Side-chain changes in a minibinder against 4-carboxymuconolactone decarboxylase

The binder covered a largely helical surface of bacterial 4-carboxymuconolactone decarboxylase, where leucine, methionine and valine side chains lay among several acidic residues and an arginine. All structures and binding outcomes described here came from computation, and none was measured.

Target sequence: MAYDADEKTLTAGMQVVEKLGLLAKANPALSDDLRMHTVTALFGTIWTREGLELQERSLITLASLISLNREHELRLHFRGARNLGISKAKIEEVILHLAHYSGWPTAVTANTVLTEVWDEMDGES

Starting binder sequence: SSPKVRAAVERLKRRFEEAYERLKHLPTLEEAKRRLAEFAEGLAAHVRRNPEGFSEAEKREVLKAIAYFAEHVDKRLIIHARKRARQ

The predicted pose of the binder on its target:
């Protein structure tokens, strides 16, 4: 989606990024354009829309990443989901649901990654 | 967060805003980014040495704030440089 990036949109996107806790896992190898579009276009203009709650957007994002088997991004968004207050049990329901639509090896991988992320975050407290 | 961490984060916020105002005037975006990285790393190193006596949890909170402000300023510098180039 084309949009005109400005500091207001950047600030809005950075606030979403903070709520998700994604800064600790930022990828510094990414180009400026990709990093700017991620924070402004995605987090600043899509994740800020009223039509879905943050937790709903997080679950949709998880479903996409699980189904595409994107483990690196999945780790980031499992952390984000937890930071938004989504329970492990609810995510396990999402994974079980997706086993029937996206395949059982995909679901097994997702649950393995979920457990790894939850254990890592528990150790940080 | 503790009052000590909140005070440190507020000081960091001001320091990064001041850094943005200085760095946006440098001749190139690449130089501004380099100076920002040096500035942020210096602050992080100071926190890691821990002269203020933060707990490990508090230290992690302050280091996360440094990363947050550094990433925000980096992108503000990109926006500013691109606006300038279009003028």
């Amino acid at each position: 989606m084309a949009y005109d990036a400005d500091e207001k949109t950047l600030t809005a996107g950075m606030q979403v990024v903070e709520k998700l806790g994604l800064l600790a896992k930022a990828n510094p190898a990414l180009s400026d354009d990709l990093r700017m579009h991620t924070v402004t276009a995605l987090f600043g203009t899509i994740w800020t829309r009223e039509g879905l709650e943050l937790q709903e957007r997080s679950l949709i994002t998880l479903a996409s990443l699980i189904s595409l088997n994107r483990e690196h991004e999945l780790r980031l968004h499992f952390r984000g989901a937890r930071n938004l207050g989504i329970s492990k049990a609810k995510i396990e329901e999402v994974i079980l649901h997706l086993a029937h639509y996206s395949g059982w090896p995909t679901a097994v991988t997702a649950n393995t990654v979920l457990t790894e992320v939850w254990d890592e975050m528990d150790g940080e407290s | 967060s503790s009052p000590k961490v909140r005070a440190a984060v507020e000081r960091l916020k001001r320091r990064f805003e001041e850094a943005y105002e200085r760095l946006k005037h440098l001749p190139t975006l690449e130089e501004a980014k380099r100076r920002l990285a040096e500035f942020a790393e210096g602050l992080a190193a100071h926190v890691r040495r821990n002269p203020e006596g933060f707990s490990e949890a508090e230290k992690r909170e302050v280091l996360k704030a440094i990363a947050y402000f550094a990433e925000h300023v980096d992108k503000r510098l990109i926006i500013h440089a691109r606006k300038r180039a279009r003028q």

The 87-residue binder met this surface mainly through its third helix. Each mutant was made from the best design so far, called the baseline, and compared with it.

The first mutant carried A65Q, at a helix 3 alanine with no consistent target contact. All told, it was predicted to bind more strongly. Q65 formed a hydrogen bond to target E18, which suggested that the longer polar side chain reached a partner alanine could not. Binder E71 also gained packing and a backbone hydrogen bond with target A26, while binder Y68 left target L23. A65Q entered the baseline.

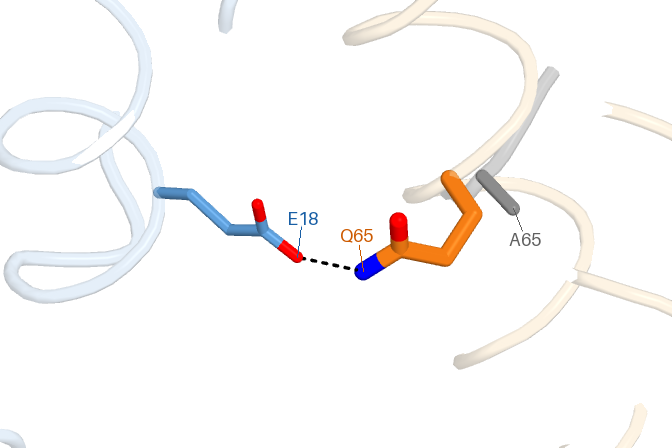
A65Q beside target E18, with the old side chain in gray, the new one in orange and the target in blue. Throughout, dashed lines are the polar contacts of just the one model drawn; the text follows the consensus of the predictions, so the two can differ.

R76W replaced a helix 3 arginine that lay against target E7 and formed a salt bridge with it. Per the model, the change probably impaired recognition severely. No reliable bound arrangement emerged, plausibly because a bulky, neutral ring could not replace the charge pair.

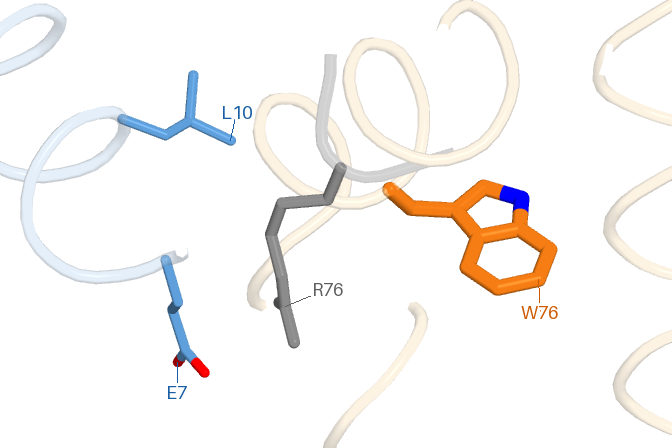
R76W with target E7 and L10.

I79H altered a helix 3 isoleucine nestled against target D6, E7, L10 and M36. With this change, predicted binding was far poorer. The binder could not be placed with confidence, and the polar ring may have been a poor match for the target's leucine and methionine.

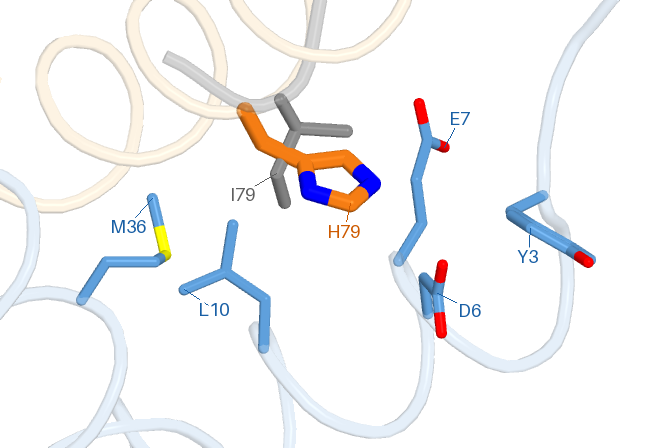
I79H with target Y3, D6, E7, L10 and M36.

Y20K exchanged a helix 1 tyrosine that was hydrogen-bonded to target E7. Binding was expected to fall sharply relative to the baseline, and the complex was poorly defined. Although lysine complements glutamate in charge, the tyrosine's shape or the placement of its hydroxyl apparently mattered more.

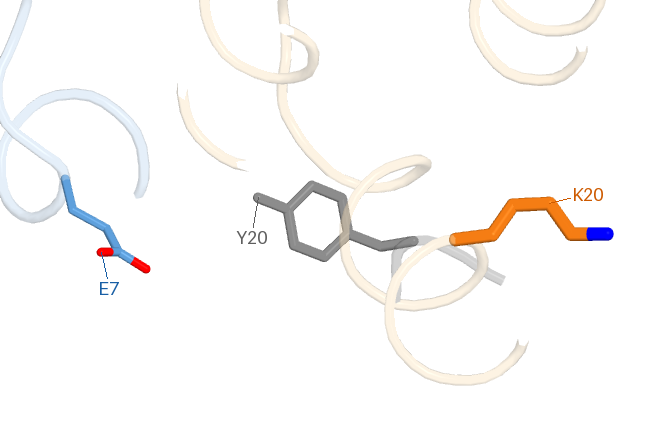
Y20K with target E7.

K33V and I78A were made together. Binder K33, in helix 2, formed a salt bridge with target D32 close to target R35, and binder I78, in helix 3, rested on target D32 and M36. Overall, the mutant was modelled as binding much more weakly, with no dependable pose. The loss of the charge pair, of nonpolar bulk or of both could have been responsible.

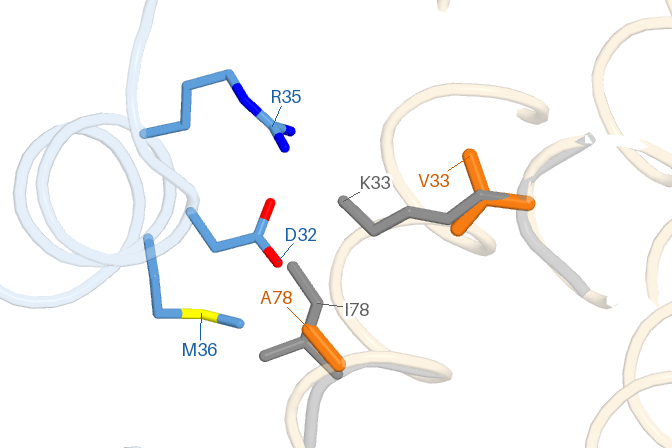
K33V and I78A laid onto the baseline pose, with target D32, R35 and M36.

R82P replaced the helix 3 arginine that paired with target D33. According to the model, recognition was probably greatly impaired. No convincing complex resulted. Proline removed the positive charge and may also have distorted the helix.

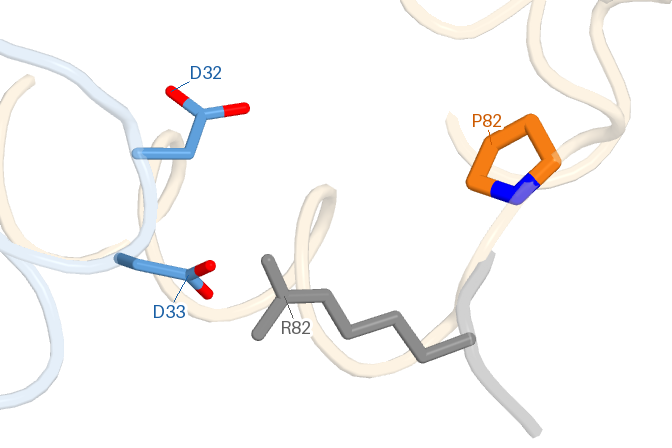
R82P laid onto the baseline pose, with target D32 and D33.

I79R returned to the isoleucine that touched target D6, E7, L10 and M36. Binding was computed to be far poorer with this change, and the binder's placement was uncertain. Despite the acidic neighbours, the position seemed to need a compact nonpolar group more than a positive charge.

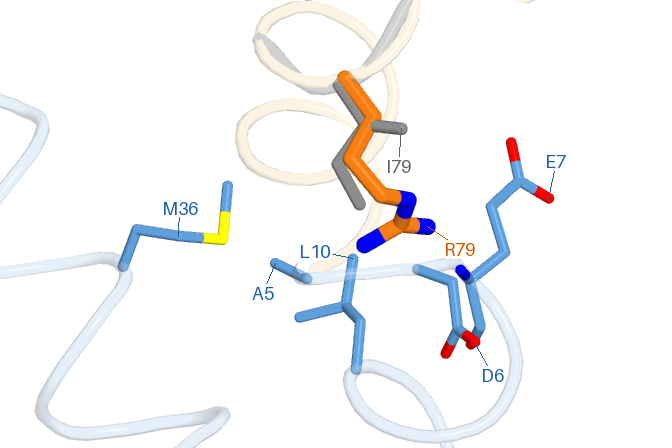
I79R laid onto the baseline pose, with target A5, D6, E7, L10 and M36.

A67D changed a helix 3 alanine that only grazed target A24. Binding was expected to stay about level with the baseline. D67 brushed target A24 and K25 without forming a salt bridge, consistent with a peripheral position. The change was not kept.

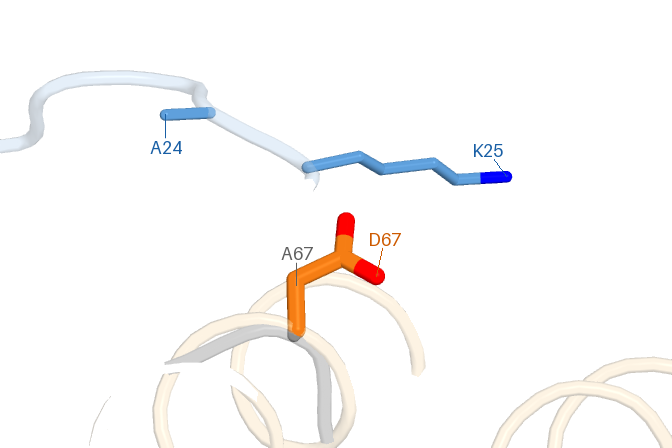
A67D with target A24 and K25.

R82F put an aromatic ring in place of the arginine bridged to target D33. In sum, the mutant was predicted to bind far more weakly, and it had no trustworthy pose. Phenylalanine fits a helix much better than proline does, so the lost salt bridge was the simplest explanation for both results.

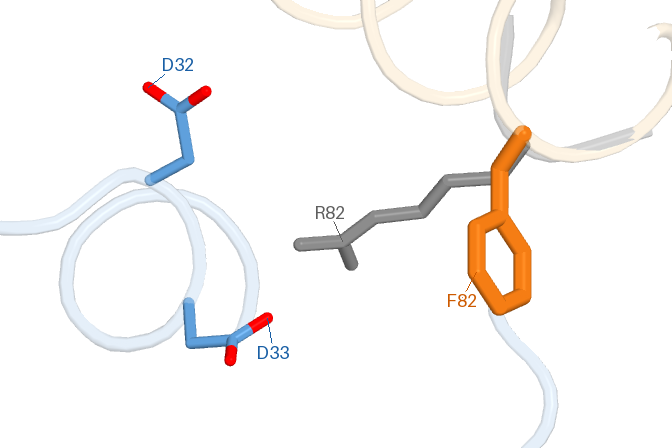
R82F laid onto the baseline pose, with target D32 and D33.

I79Y enlarged the side chain that lay against target D6, E7, L10 and M36. The model indicated that recognition probably suffered badly. Y79 still touched target D6 and E7 but no longer L10 or M36, and binder E71 lost its hold on target A26. Together with the histidine and arginine mutants, this suggested that the isoleucine's value lay in its fit against the nonpolar pair.

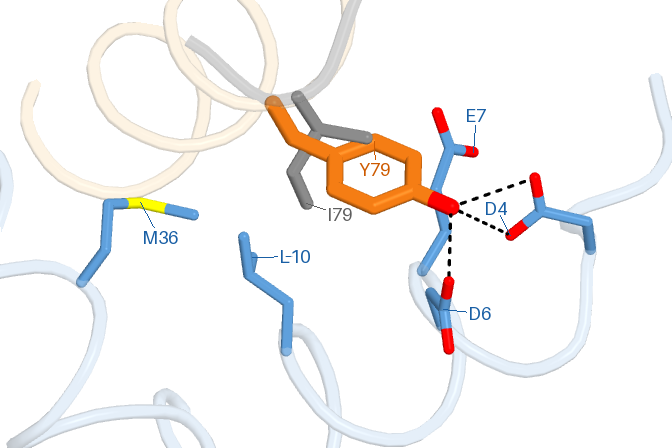
I79Y with target D4, D6, E7, L10 and M36.

Y68W and I78F were combined in helix 3. Binder Y68 contacted target V17, E18, G21, L22 and A24, with hydrogen bonds to the G21 and L22 backbone, while binder I78 rested on target D32 and M36. With both changes, predicted binding was poorer. W68 lay against target M14, E18 and L23 and hydrogen-bonded to E18, and F78 added contact with target D33. Binder H72 gained a hydrogen bond to target T11, but those from binder Y20, R60 and E71 to target E7, E124 and A26, respectively, disappeared. The larger rings may have shifted the interface, though their effects could not be separated.

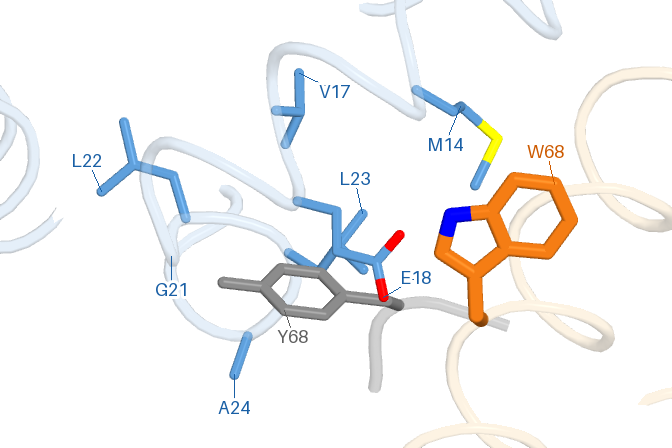
Y68W with target M14, V17, E18, G21, L22, L23 and A24.

R76Y and I78D replaced the arginine paired with target E7 and the isoleucine on target D32 and M36. Binding was expected to drop steeply from the baseline, and no bound arrangement was credible. Either removing the salt bridge or placing an acid beside target D32 could have contributed.

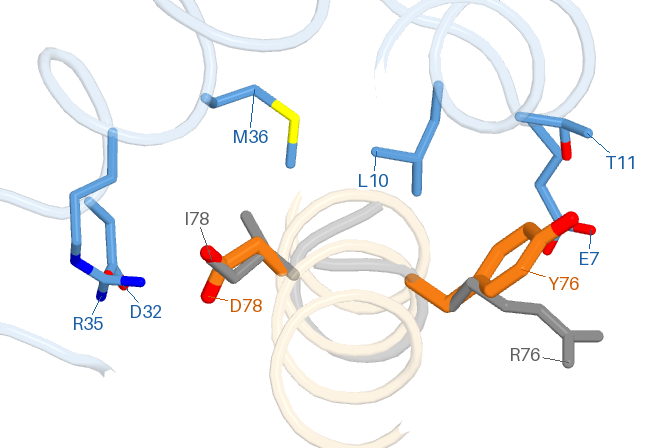
R76Y and I78D laid onto the baseline pose, with target E7, L10, T11, D32, R35 and M36.

K33R and K75A changed two lysines. Binder K33 paired with target D32, and binder K75, in helix 3, lay across target L10, R35, M36 and V39. Both charges sat near the positive target R35. All told, this mutant was predicted to bind more strongly. R33 kept the salt bridge and remained near R35, whereas A75 touched only L10 and M36. Binder E71 traded target A26 for M14, and binder Q65 lost its hydrogen bond to target E18. Removing a repelled charge from a largely nonpolar site was a plausible cause, but neither change was tested alone. Both joined A65Q in the baseline.

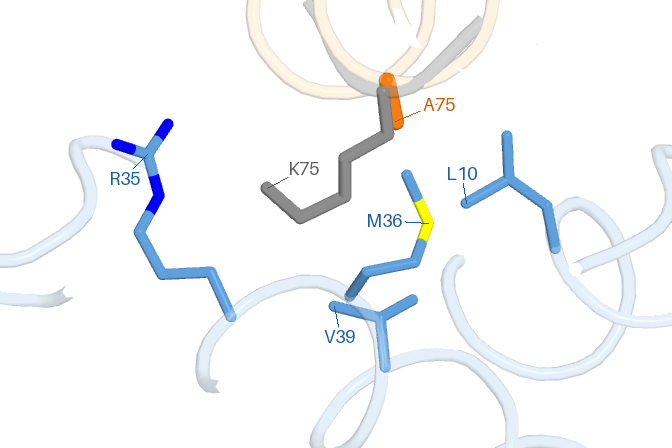
K75A with target L10, R35, M36 and V39.

A75L then enlarged the alanine that touched target L10 and M36. Per the model, it probably enhanced recognition. L75 also reached target R35 and V39, apparently filling the space once held by lysine without restoring its charge. The gain came even though binder D74 moved near the like-charged target D32. A75L was carried forward.

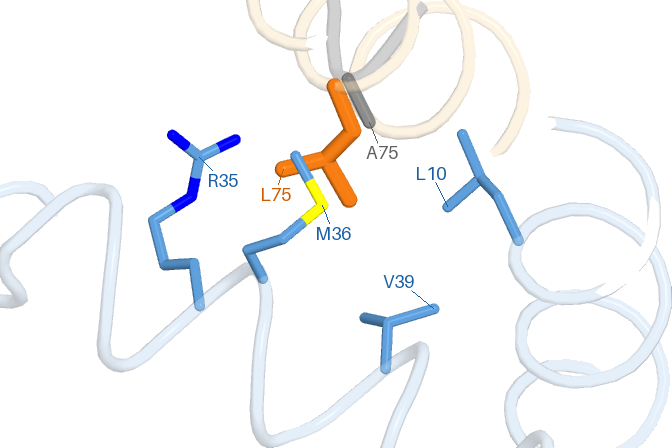
A75L with target L10, R35, M36 and V39.

A57G trimmed a helix 3 alanine that made no lasting target contact. With this change, computed binding was comparable to the baseline. Glycine made no lasting contact either, so the methyl group seemed to contribute little. Alanine was retained.

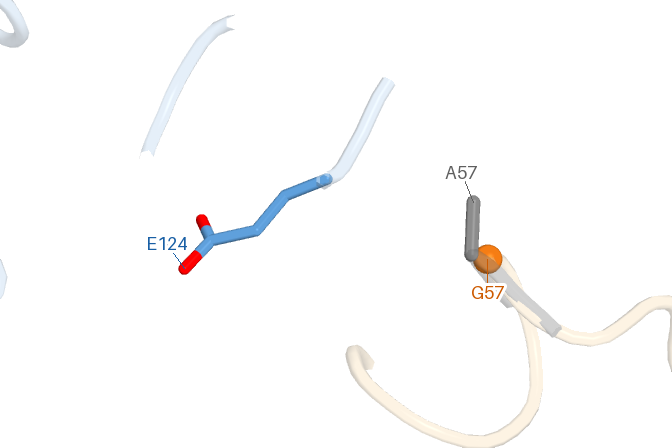
A57G with target E124.

Y68P replaced the tyrosine that now covered target M14, V17, E18, L22 and A24 and hydrogen-bonded to the L22 backbone. Binding was expected to decrease relative to the baseline. P68 merely skimmed target M14 and L22, binder E71 moved from target M14 to A24, and binder H72 lost contact with target T11. Proline probably could not supply the tyrosine's broad, specific fit, and it may have strained the helix.

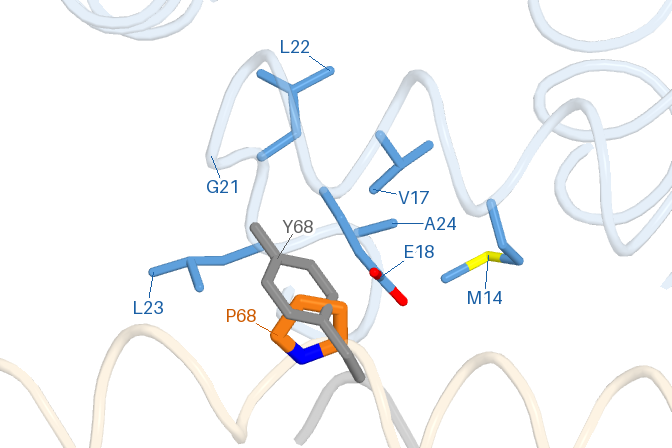
Y68P with target M14, V17, E18, G21, L22, L23 and A24.

R60H and H72L were paired in helix 3. Binder R60 hydrogen-bonded to the backbone of target E124, and binder H72 sat against target L10, T11 and M14. Overall, the mutant was modelled as binding far more weakly. H60 hardly reached E124, and L72 kept L10 and M14 but lost T11, although binder Q65 regained its hydrogen bond to target E18. The shorter reach at position 60, the loss of the polar ring at 72 or both may have been responsible.

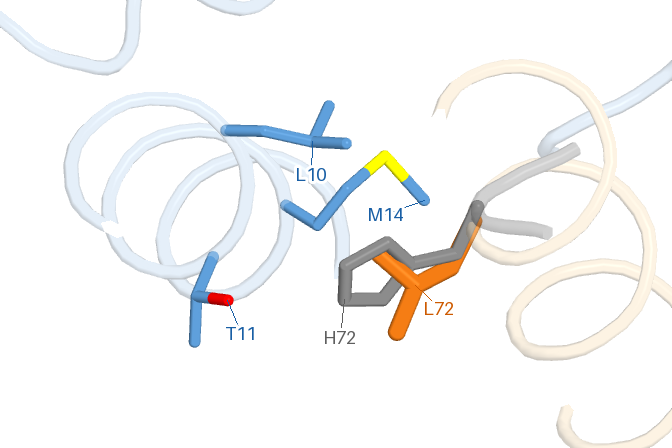
H72L with target L10, T11 and M14.

The best design overall carried K33R, A65Q and K75L. It was predicted to bind far better than the starting binder, and its interface was modelled with confidence.

Final binder sequence: SSPKVRAAVERLKRRFEEAYERLKHLPTLEEARRRLAEFAEGLAAHVRRNPEGFSEAEKREVLKQIAYFAEHVDLRLIIHARKRARQ

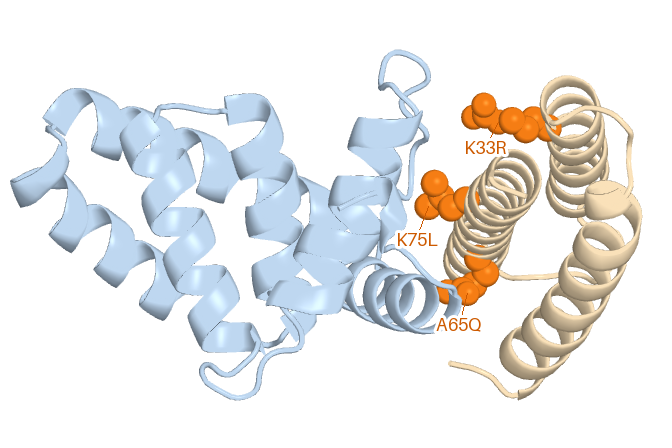
The final complex, with the target in pale blue, the binder in pale orange and the side chains that differ from the start as orange spheres.

The predictions favored a helix that presented aliphatic side chains to the target patch around L10, M36 and V39, with leucine at binder position 75 and isoleucine at 79. Binder Y68, H72 and I78 extended this packing, although the last two were changed only in double mutants. Around this core, the predictions favored binder Y20 and R76 facing target E7, and binder R82 facing target D33. The best design also paired binder R33 with target D32, binder E71 and D74 with target R35, and binder R60 with the backbone of target E124. Glutamine at binder position 65 helped when introduced, though its hydrogen bond did not persist, and positions 57 and 67 tolerated the changes tried. The predictions argued against aromatic or charged side chains at 79, neutral replacements for the arginines at 76 and 82, lysine at 20, and proline at contact positions in helix 3.